Side-chain swaps in a minibinder for CFP32

A tyrosine on a β-strand, accompanied by two tryptophans and several methionines, marks the site studied here on the VOC domain of the putative glyoxylase CFP32 from Mycobacterium tuberculosis. All structures are computer models, and effects on binding are predicted from them rather than measured.

Target sequence: TPNWVDLQTTDQSAAKKFYTSLFGWGYDDNPVPGGGGVYSMATLNGEAVAAIAPMPPGAPEGMPPIWNTYIAVDDVDAVVDKVVPGGGQVMMPAFDIGDAGRMSFITDPTGAAVGLWQA

Starting 90-residue minibinder: DSEEEIEELLMIYRMVKYFAYPFVIAAYIIRYKRKKKRIREEEDEDDEEEEELLDEEFIEEFEELDKEMEEKMENHFEKEIEKILKKELQ

A model of the two together, with the target as the first chain:
């Protein structure tokens, strides 16, 4: 199934304005539980296509804004078992997100970080 | 050098909290909105009360997941440090 991407940024208003001008995105804003700000679901033609989020609480100062990429997999545990033998690192072990699915975060041998998602 | 490996792991650990958080939020918001839509479509006399209970439940579930995620990441970090230290003893 398709990947997901989200942006973590220090200035959501500027980012939302920029991507609207580039791609015509609309936004469905949702308060983050626990007072972490607003999570903006980007929409195009009635479909969610990305998200724009604030920096999470406790993020190190000076962290640059980044786009995170998530790759959908059939069996996240099986993929994670191949990561270290393949020369990568497991940044976050496979973890259930309630009944929504299961995710992990890894780096490849070049140091690039990517999320893994199992619906 | 084990000290350099541990410092690298600490940097990775801090970045992982940062990377995983927005996707977890997205998953929970999508679930929450689907549940609210179902409540409204059922046209129950107690829809407002049911939505208020759902709001409270949603906040509690998210806070519990956030806490569990923090604990699992800390435990993973500790186990990785132990592996580094075991290698140094061999």
């Amino acid at each position: 199934t398709p990947n997901w991407v989200d942006l973590q940024t220090t200035d959501q208003s500027a980012a939302k304005k920029f991507y609207t001008s580039l791609f015509g995105w609309g936004y469905d804003d949702n308060p983050v539980p626990g007072g972490g700000g607003v999570y903006s679901m980007a929409t195009l033609n009635g479909e969610a296509v990305a998200a724009i989020a604030p920096m999470p609480p406790g993020a190190p100062e000076g962290m640059p804004p980044i786009w995170n990429t998530y790759i959908a997999v059939d069996d996240v545990d099986a993929v994670v078992d191949k990561v270290v033998p393949g020369g990568g690192q497991v940044m976050m072990p496979a973890f259930d997100i309630g009944d929504a699915g299961r995710m992990s975060f890894i780096t490849d041998p070049t140091g690039a970080a990517v999320g893994l998602w199992q619906a | 050098d084990s000290e350099e490996e541990i410092e690298e792991l600490l940097m990775i650990y801090r970045m992982v909290k940062y990377f995983a958080y927005p996707f977890v939020i997205a998953a929970y918001i999508i679930r929450y909105k689907r549940k609210k839509k179902r409540i409204r479509e059922e046209e129950d006399e107690d829809d407002e009360e049911e939505e208020e209970l759902l709001d409270e439940e949603f906040i509690e579930e998210f806070e519990e997941l956030d806490k569990e995620m923090e604990e699992k990441m800390e435990n993973h970090f500790e186990k990785e440090i132990e592996k580094i230290l075991k290698k140094e003893l061999q």

Each trial makes swaps in the current lead, the best binder so far, and is compared with it. The starting design has no reliable placement on the target, so its residues have no assignable contacts.

Trial 1 makes Y18M, I29V and R31K in the binder's first helix. Computed binding stays about level. The variant cannot be placed reliably either, and the swaps are dropped.

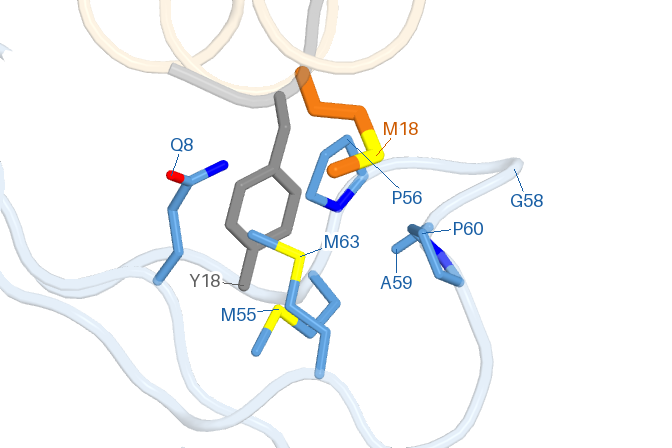
Y18M near target Gln8, Pro56 and Met63, with the old side chain gray, the new one orange and target residues blue. Throughout, dashed lines are the polar contacts of just the one model drawn; the description keeps to bonds found in a majority of the models.

Trial 2 combines R14Q and Y28H in the first helix with F58W in the second. Predicted affinity hardly moves, and no definite interface emerges. The starting design remains the current lead.

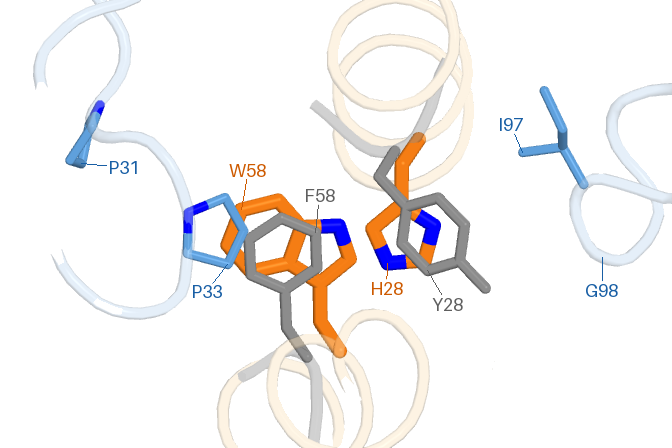
F58W and Y28H with target Pro31, Pro33 and Ile97.

Trial 3 removes a first-helix charge with R31Q and alters the second helix with F58Y and L65V. The set is predicted to leave binding much as it was, with the placement still uncertain, and is not kept.

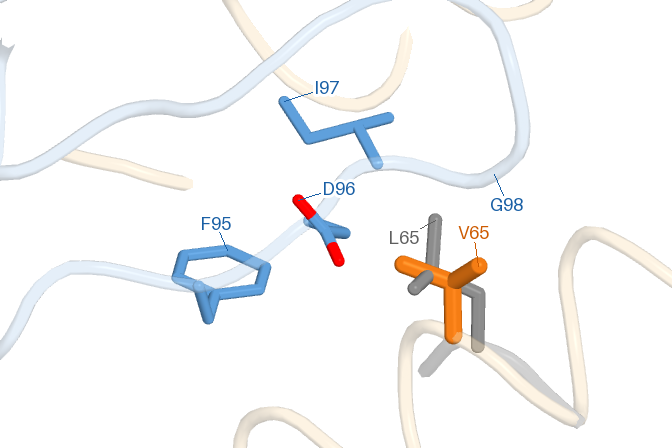
L65V with target Phe95, Asp96 and Ile97.

Trial 4 brings M15Q and F23I to the first helix and a charge reversal, K72E, to the second. Computed binding is essentially unchanged. There are no dependable contacts to interpret, and the starting design stays.

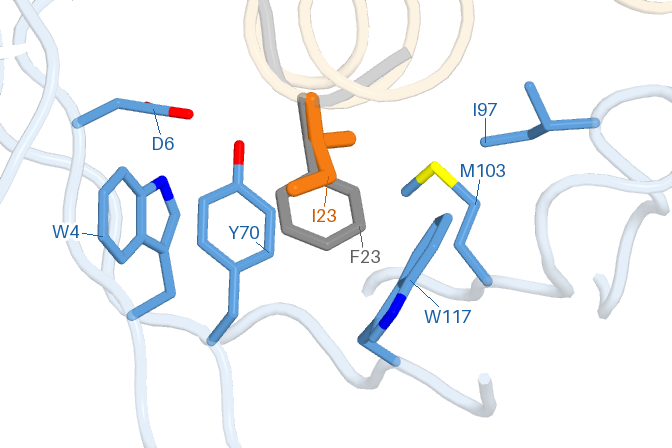
F23I with target Trp4, Tyr70 and Trp117.

Trial 5 changes the first helix with Y18W, I29K and I30L. Predicted affinity holds steady, the binder still has no settled position, and these swaps are discarded.

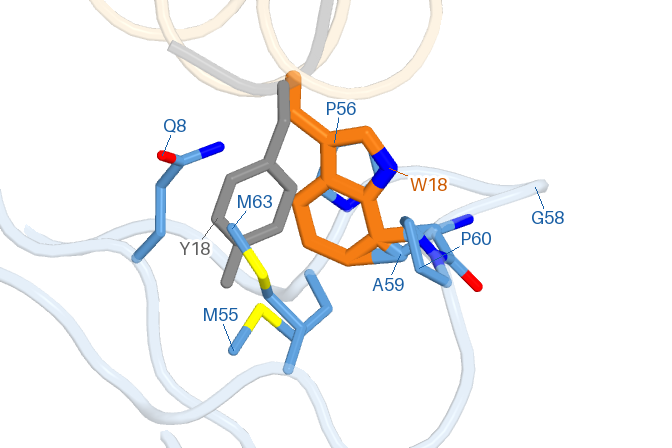
Y18W with target Gln8, Pro56 and Pro60.

Trial 6 puts a serine in each helix, P22S in the first and M69S in the second. Predicted affinity rises sharply, and the variant becomes the current lead. It now has a defined interface, where binder Ser22 hydrogen-bonds to target Asp6 and binder Ser69 rests against target Ile97. Proline lacks the backbone NH that a helix uses for hydrogen bonding, so its replacement may regularize the helix while offering the aspartate a hydroxyl partner. Neither swap is tested alone, however.

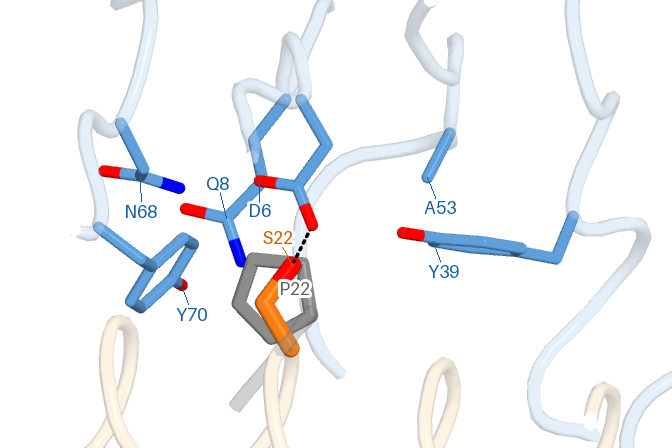
P22S with target Asp6, Gln8 and Tyr70.

Trial 7 makes A27L, Y28L and H76F. In the binder's first helix, Ala27 only grazes target Ala100 and Tyr28 lies against target Pro33, while second-helix His76 contacts target Met92 and Pro93. Computed binding goes up, and all three swaps are carried forward. Leu27 reaches target Trp117, Leu28 has no consistent partner, and Phe76 keeps the histidine's neighbors. Elsewhere, binder Ala26, Ile29 and Phe58 gain contact with target Trp4, Met41 and Pro33, respectively, while some packing against target Ile97 and Ala100 disappears. Leu27 and Phe76 plausibly suit their nonpolar surroundings better, though the contributions cannot be separated.

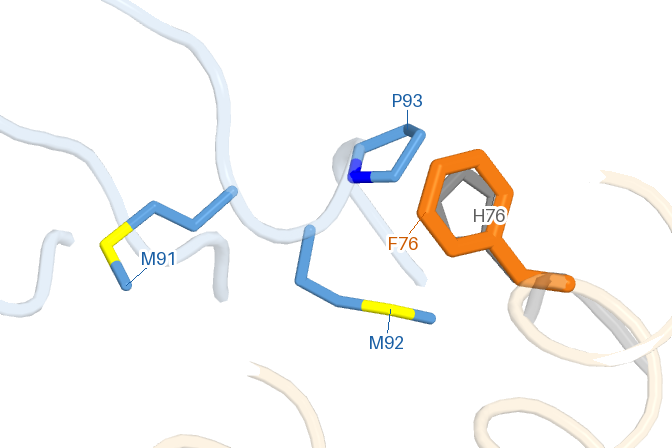
H76F with target Met91, Met92 and Pro93.

Trial 8 introduces I29S, I30G and F77K. Binder Ile29 touches target Asn30, Tyr39 and Met41, binder Ile30 also meets that methionine, and second-helix Phe77 brushes target Met91 and Met92. The swaps are predicted to weaken binding greatly and are rejected. The binder no longer has a reliable placement. Removing both isoleucines probably uncovers the patch around target Met41, and glycine may also loosen the helix, but the lysine could contribute too.

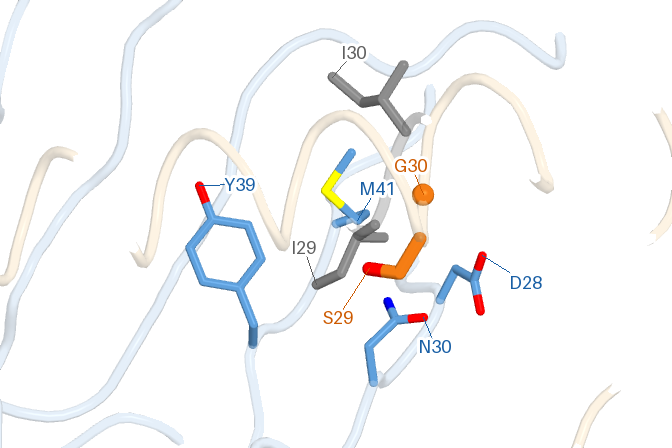
I29S and I30G, overlaid on the earlier design's pose, with target Asn30, Tyr39 and Met41.

Trial 9 makes F19W and K33Y in the first helix. Phe19 lies on target strand residues including Asn68, Tyr70, Met103 and Phe105, while Lys33 forms a salt bridge with target Asp28 and a hydrogen bond with target Asn30. Predicted affinity falls, so the current lead stands. Trp19 gains a hydrogen bond to target Asn68 but stops packing against Tyr70 and Met103, and Tyr33 bonds instead to the backbone of target Gly46. The lost charge pair, an oversized ring at position 19, or both could be responsible.

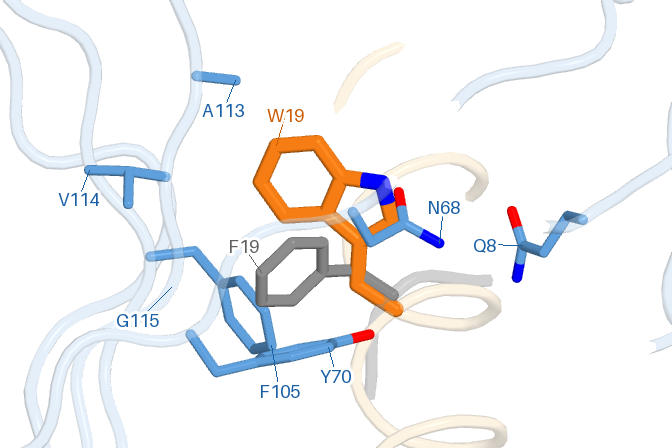
F19W with target Asn68, Tyr70 and Phe105.

Trial 10 combines Y18M, I29V and I59A. Binder Tyr18 lies along the target loop from Pro56 to Met63 and hydrogen-bonds to its Gly58 backbone. Binder Ile29 contacts target Asn30, Tyr39 and Met41, and second-helix Ile59 meets target Pro33. Together the swaps are predicted to strengthen binding, and they enter the current lead. Met18 gives up part of the loop but retains target Pro56 and Met63, and both it and binder Ser22 now press against target Gln8. Val29 keeps target Asn30 and Met41, and Ala59 still reaches Pro33. Slimmer side chains may let the helix seat more closely. Y18M and I29V brought no gain in trial 1, perhaps because there was then no settled interface to refine.

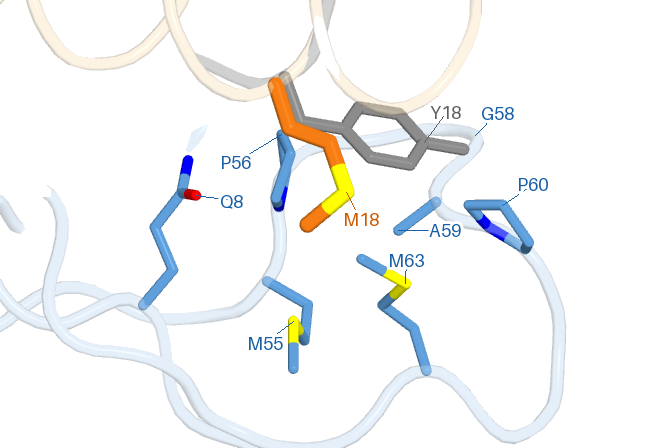
Y18M with target Gln8, Pro56 and Met63.

Trial 11 tests A26K and E60A. Binder Ala26 sits against target Trp4 and Tyr39, whereas second-helix Glu60 has no regular partner on the target. Computed binding barely changes, and neither swap is kept. Lys26 touches the same rings, presumably through its hydrocarbon stem, and Ala60 stays out of contact.

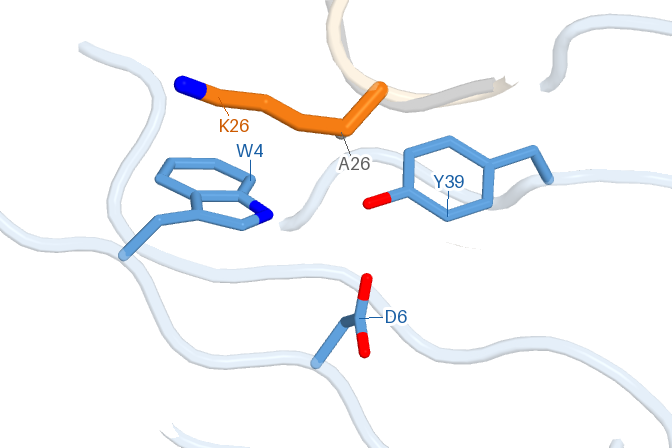
A26K with target Trp4, Asp6 and Tyr39.

Trial 12 makes F19M alone. In the current lead, Phe19 contacts target Asn68, Tyr70, Phe105, Ala113 and Val114. Predicted affinity rises, and the swap is adopted. Met19 keeps these neighbors except Ala113 and preserves the backbone hydrogen bond to Tyr70. No new contact explains the gain, although a flexible side chain may follow the sheet's surface better than a rigid ring.

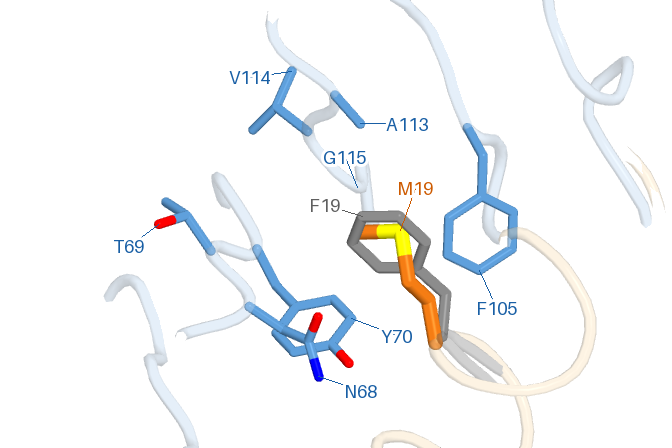
F19M with target Asn68, Tyr70, Phe105 and Val114.

Trial 13 adds a hydroxyl through F58Y, where the binder's phenylalanine only skims target Pro31 and Pro33. There is no appreciable change in computed binding, and Phe58 stays. Tyr58 hydrogen-bonds to the backbone of target Pro31 and leans on Pro33. The new bond may do little more than replace bonds to water.

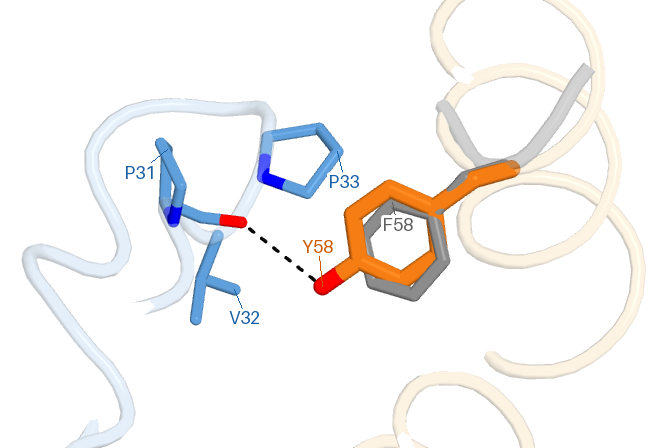
F58Y with target Pro31, Val32 and Pro33.

Trial 14 makes I12M, M15R and A26K in the first helix. Ile12 and Met15 both touch target Met91, and Ala26 meets target Trp4 and Tyr39. Predicted affinity is about the same, so the current lead is retained. Met12 extends to target Gln89, Arg15 adds target Ile66 and a hydrogen bond to Asn68, and Lys26 keeps the alanine's partners. The cost of ordering long side chains and stripping water from their charges may offset the additions.

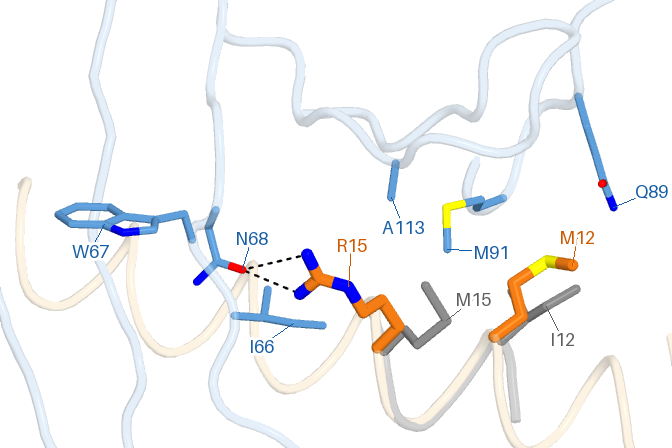
M15R and I12M with target Ile66, Asn68, Gln89 and Met91.

Trial 15 joins V24L, F58M and F62M. Binder Val24 lightly touches target Ile97 and Met103. On the second helix, Phe58 skims target Pro31 and Pro33, and Phe62 covers target Val32 and Pro33. Computed binding goes down, and the set is dropped. Leu24 and Met58 make firmer contact, but Met62 loses steady touch with the target, and first-helix packing against target Met41, Tyr70 and Met92 is reduced. The ring at position 62 may help seat the binder, though its role is not isolated.

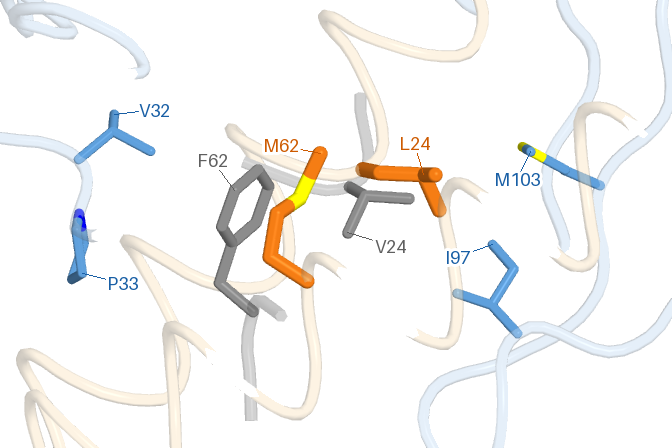
V24L and F62M with target Val32, Pro33, Ile97 and Met103.

Trial 16 makes M15R, F23R and F62M. Binder Met15 contacts target Met91, Phe23 sits among target Trp4, Tyr70 and Trp117, and Phe62 rests on target Val32 and Pro33. This combination is predicted to weaken binding and is not adopted. Arg15 hydrogen-bonds to target Asn68 and the Trp67 backbone, Arg23 keeps the aromatic neighbors and adds target Met103, and Met62 again disengages. Burying a charge at position 23 may be costly, but the same first-helix contacts vanish as in trial 15, which also casts suspicion on the shared F62M.

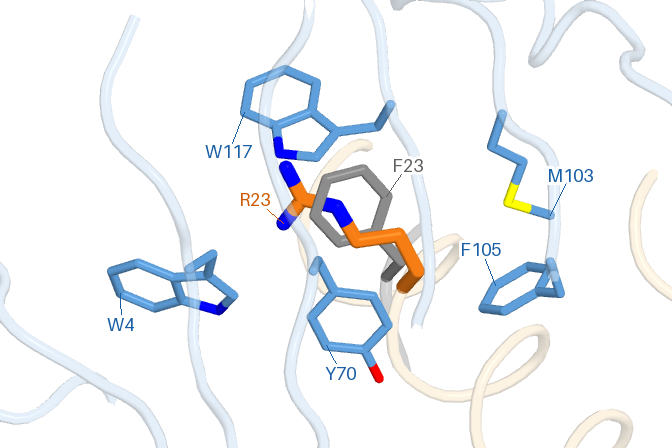
F23R with target Trp4, Tyr70, Met103 and Trp117.

Trial 17 makes the single swap V16M, where the first-helix valine nestles against target Met91, Met92 and Phe105. Predicted affinity falls, and valine is kept. Met16 has the same partners, so the contacts do not explain the loss. The space may simply suit a compact side chain better than a long one.

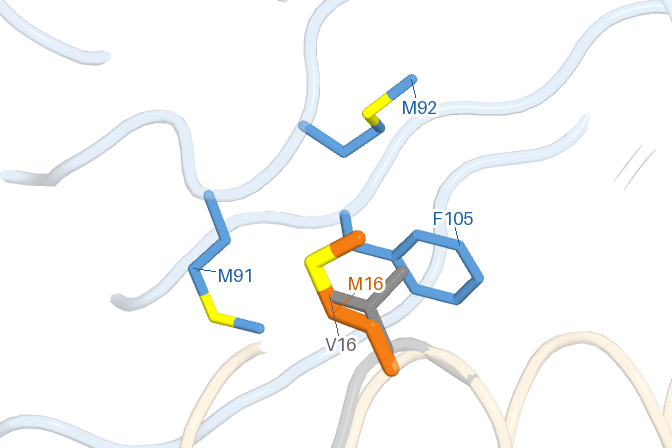
V16M with target Met91, Met92 and Phe105.

Trial 18 combines F23L, F58Y and E68K. Binder Phe23 contacts target Trp4, Tyr70 and Trp117, and Phe58 grazes target Pro31 and Pro33. Second-helix Glu68 touches target Ile97 and hydrogen-bonds to the Gly98 backbone. Computed binding remains roughly level, leaving the current lead in place. Leu23 trades the target tryptophans for Met103 and Phe105, Tyr58 again bonds to target Pro31, and Lys68 shifts to target Phe95. Gains and losses may cancel.

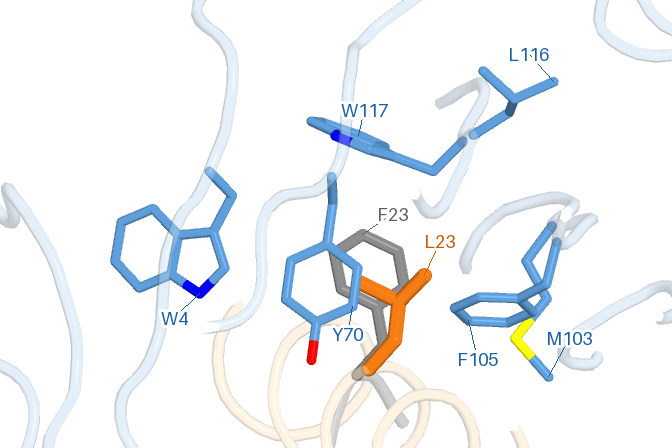
F23L with target Trp4, Tyr70, Met103 and Phe105.

The best design overall comes from trial 12. It carries Y18M, F19M, P22S, A27L, Y28L, I29V, I59A, M69S and H76F, has a confidently modelled interface, and is predicted to bind far more strongly than the start.

Final sequence: DSEEEIEELLMIYRMVKMMAYSFVIALLVIRYKRKKKRIREEEDEDDEEEEELLDEEFAEEFEELDKESEEKMENFFEKEIEKILKKELQ

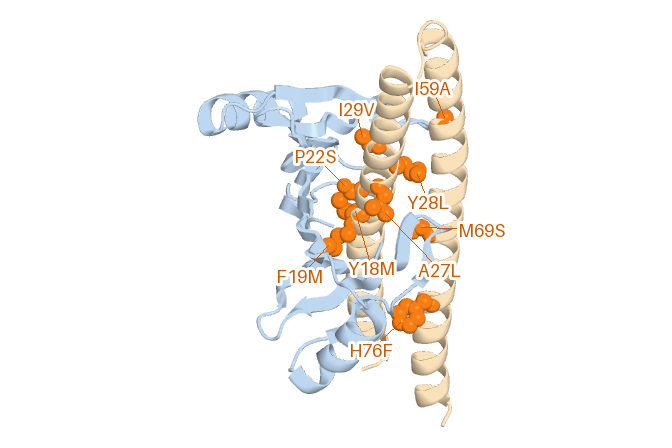
The final complex, with the target pale blue, the binder pale orange and side chains that differ from the start as orange spheres.

The predictions favor a binder whose first helix lays a mostly nonpolar face across the target's strands. Single swaps give the firmest evidence, favoring methionine over phenylalanine at position 19, beside target Tyr70 and Phe105, and valine over methionine at 16. Grouped swaps support serine at 22 to pair with target Asp6, methionine at 18 beside target Gln8, leucine at 27 against target Trp117, and a branched nonpolar residue at 29 over target Met41. The favored model also places a hydrophobic side chain at 23 by target Tyr70 and a lysine at 33 opposite target Asp28. On the second helix, phenylalanines at 62 and 76 cover the target's Val32–Pro33 and Met92–Pro93 patches.

The predictions argue against proline at 22, serine and glycine at 29 and 30, tryptophan at 19, tyrosine at 33, arginine at 23 and methionine at 62, although each is judged only alongside other swaps. They appear to favor side chains that fit over side chains that merely touch more, since added hydrogen bonds at 15 and 58 come with no clear rise in predicted affinity.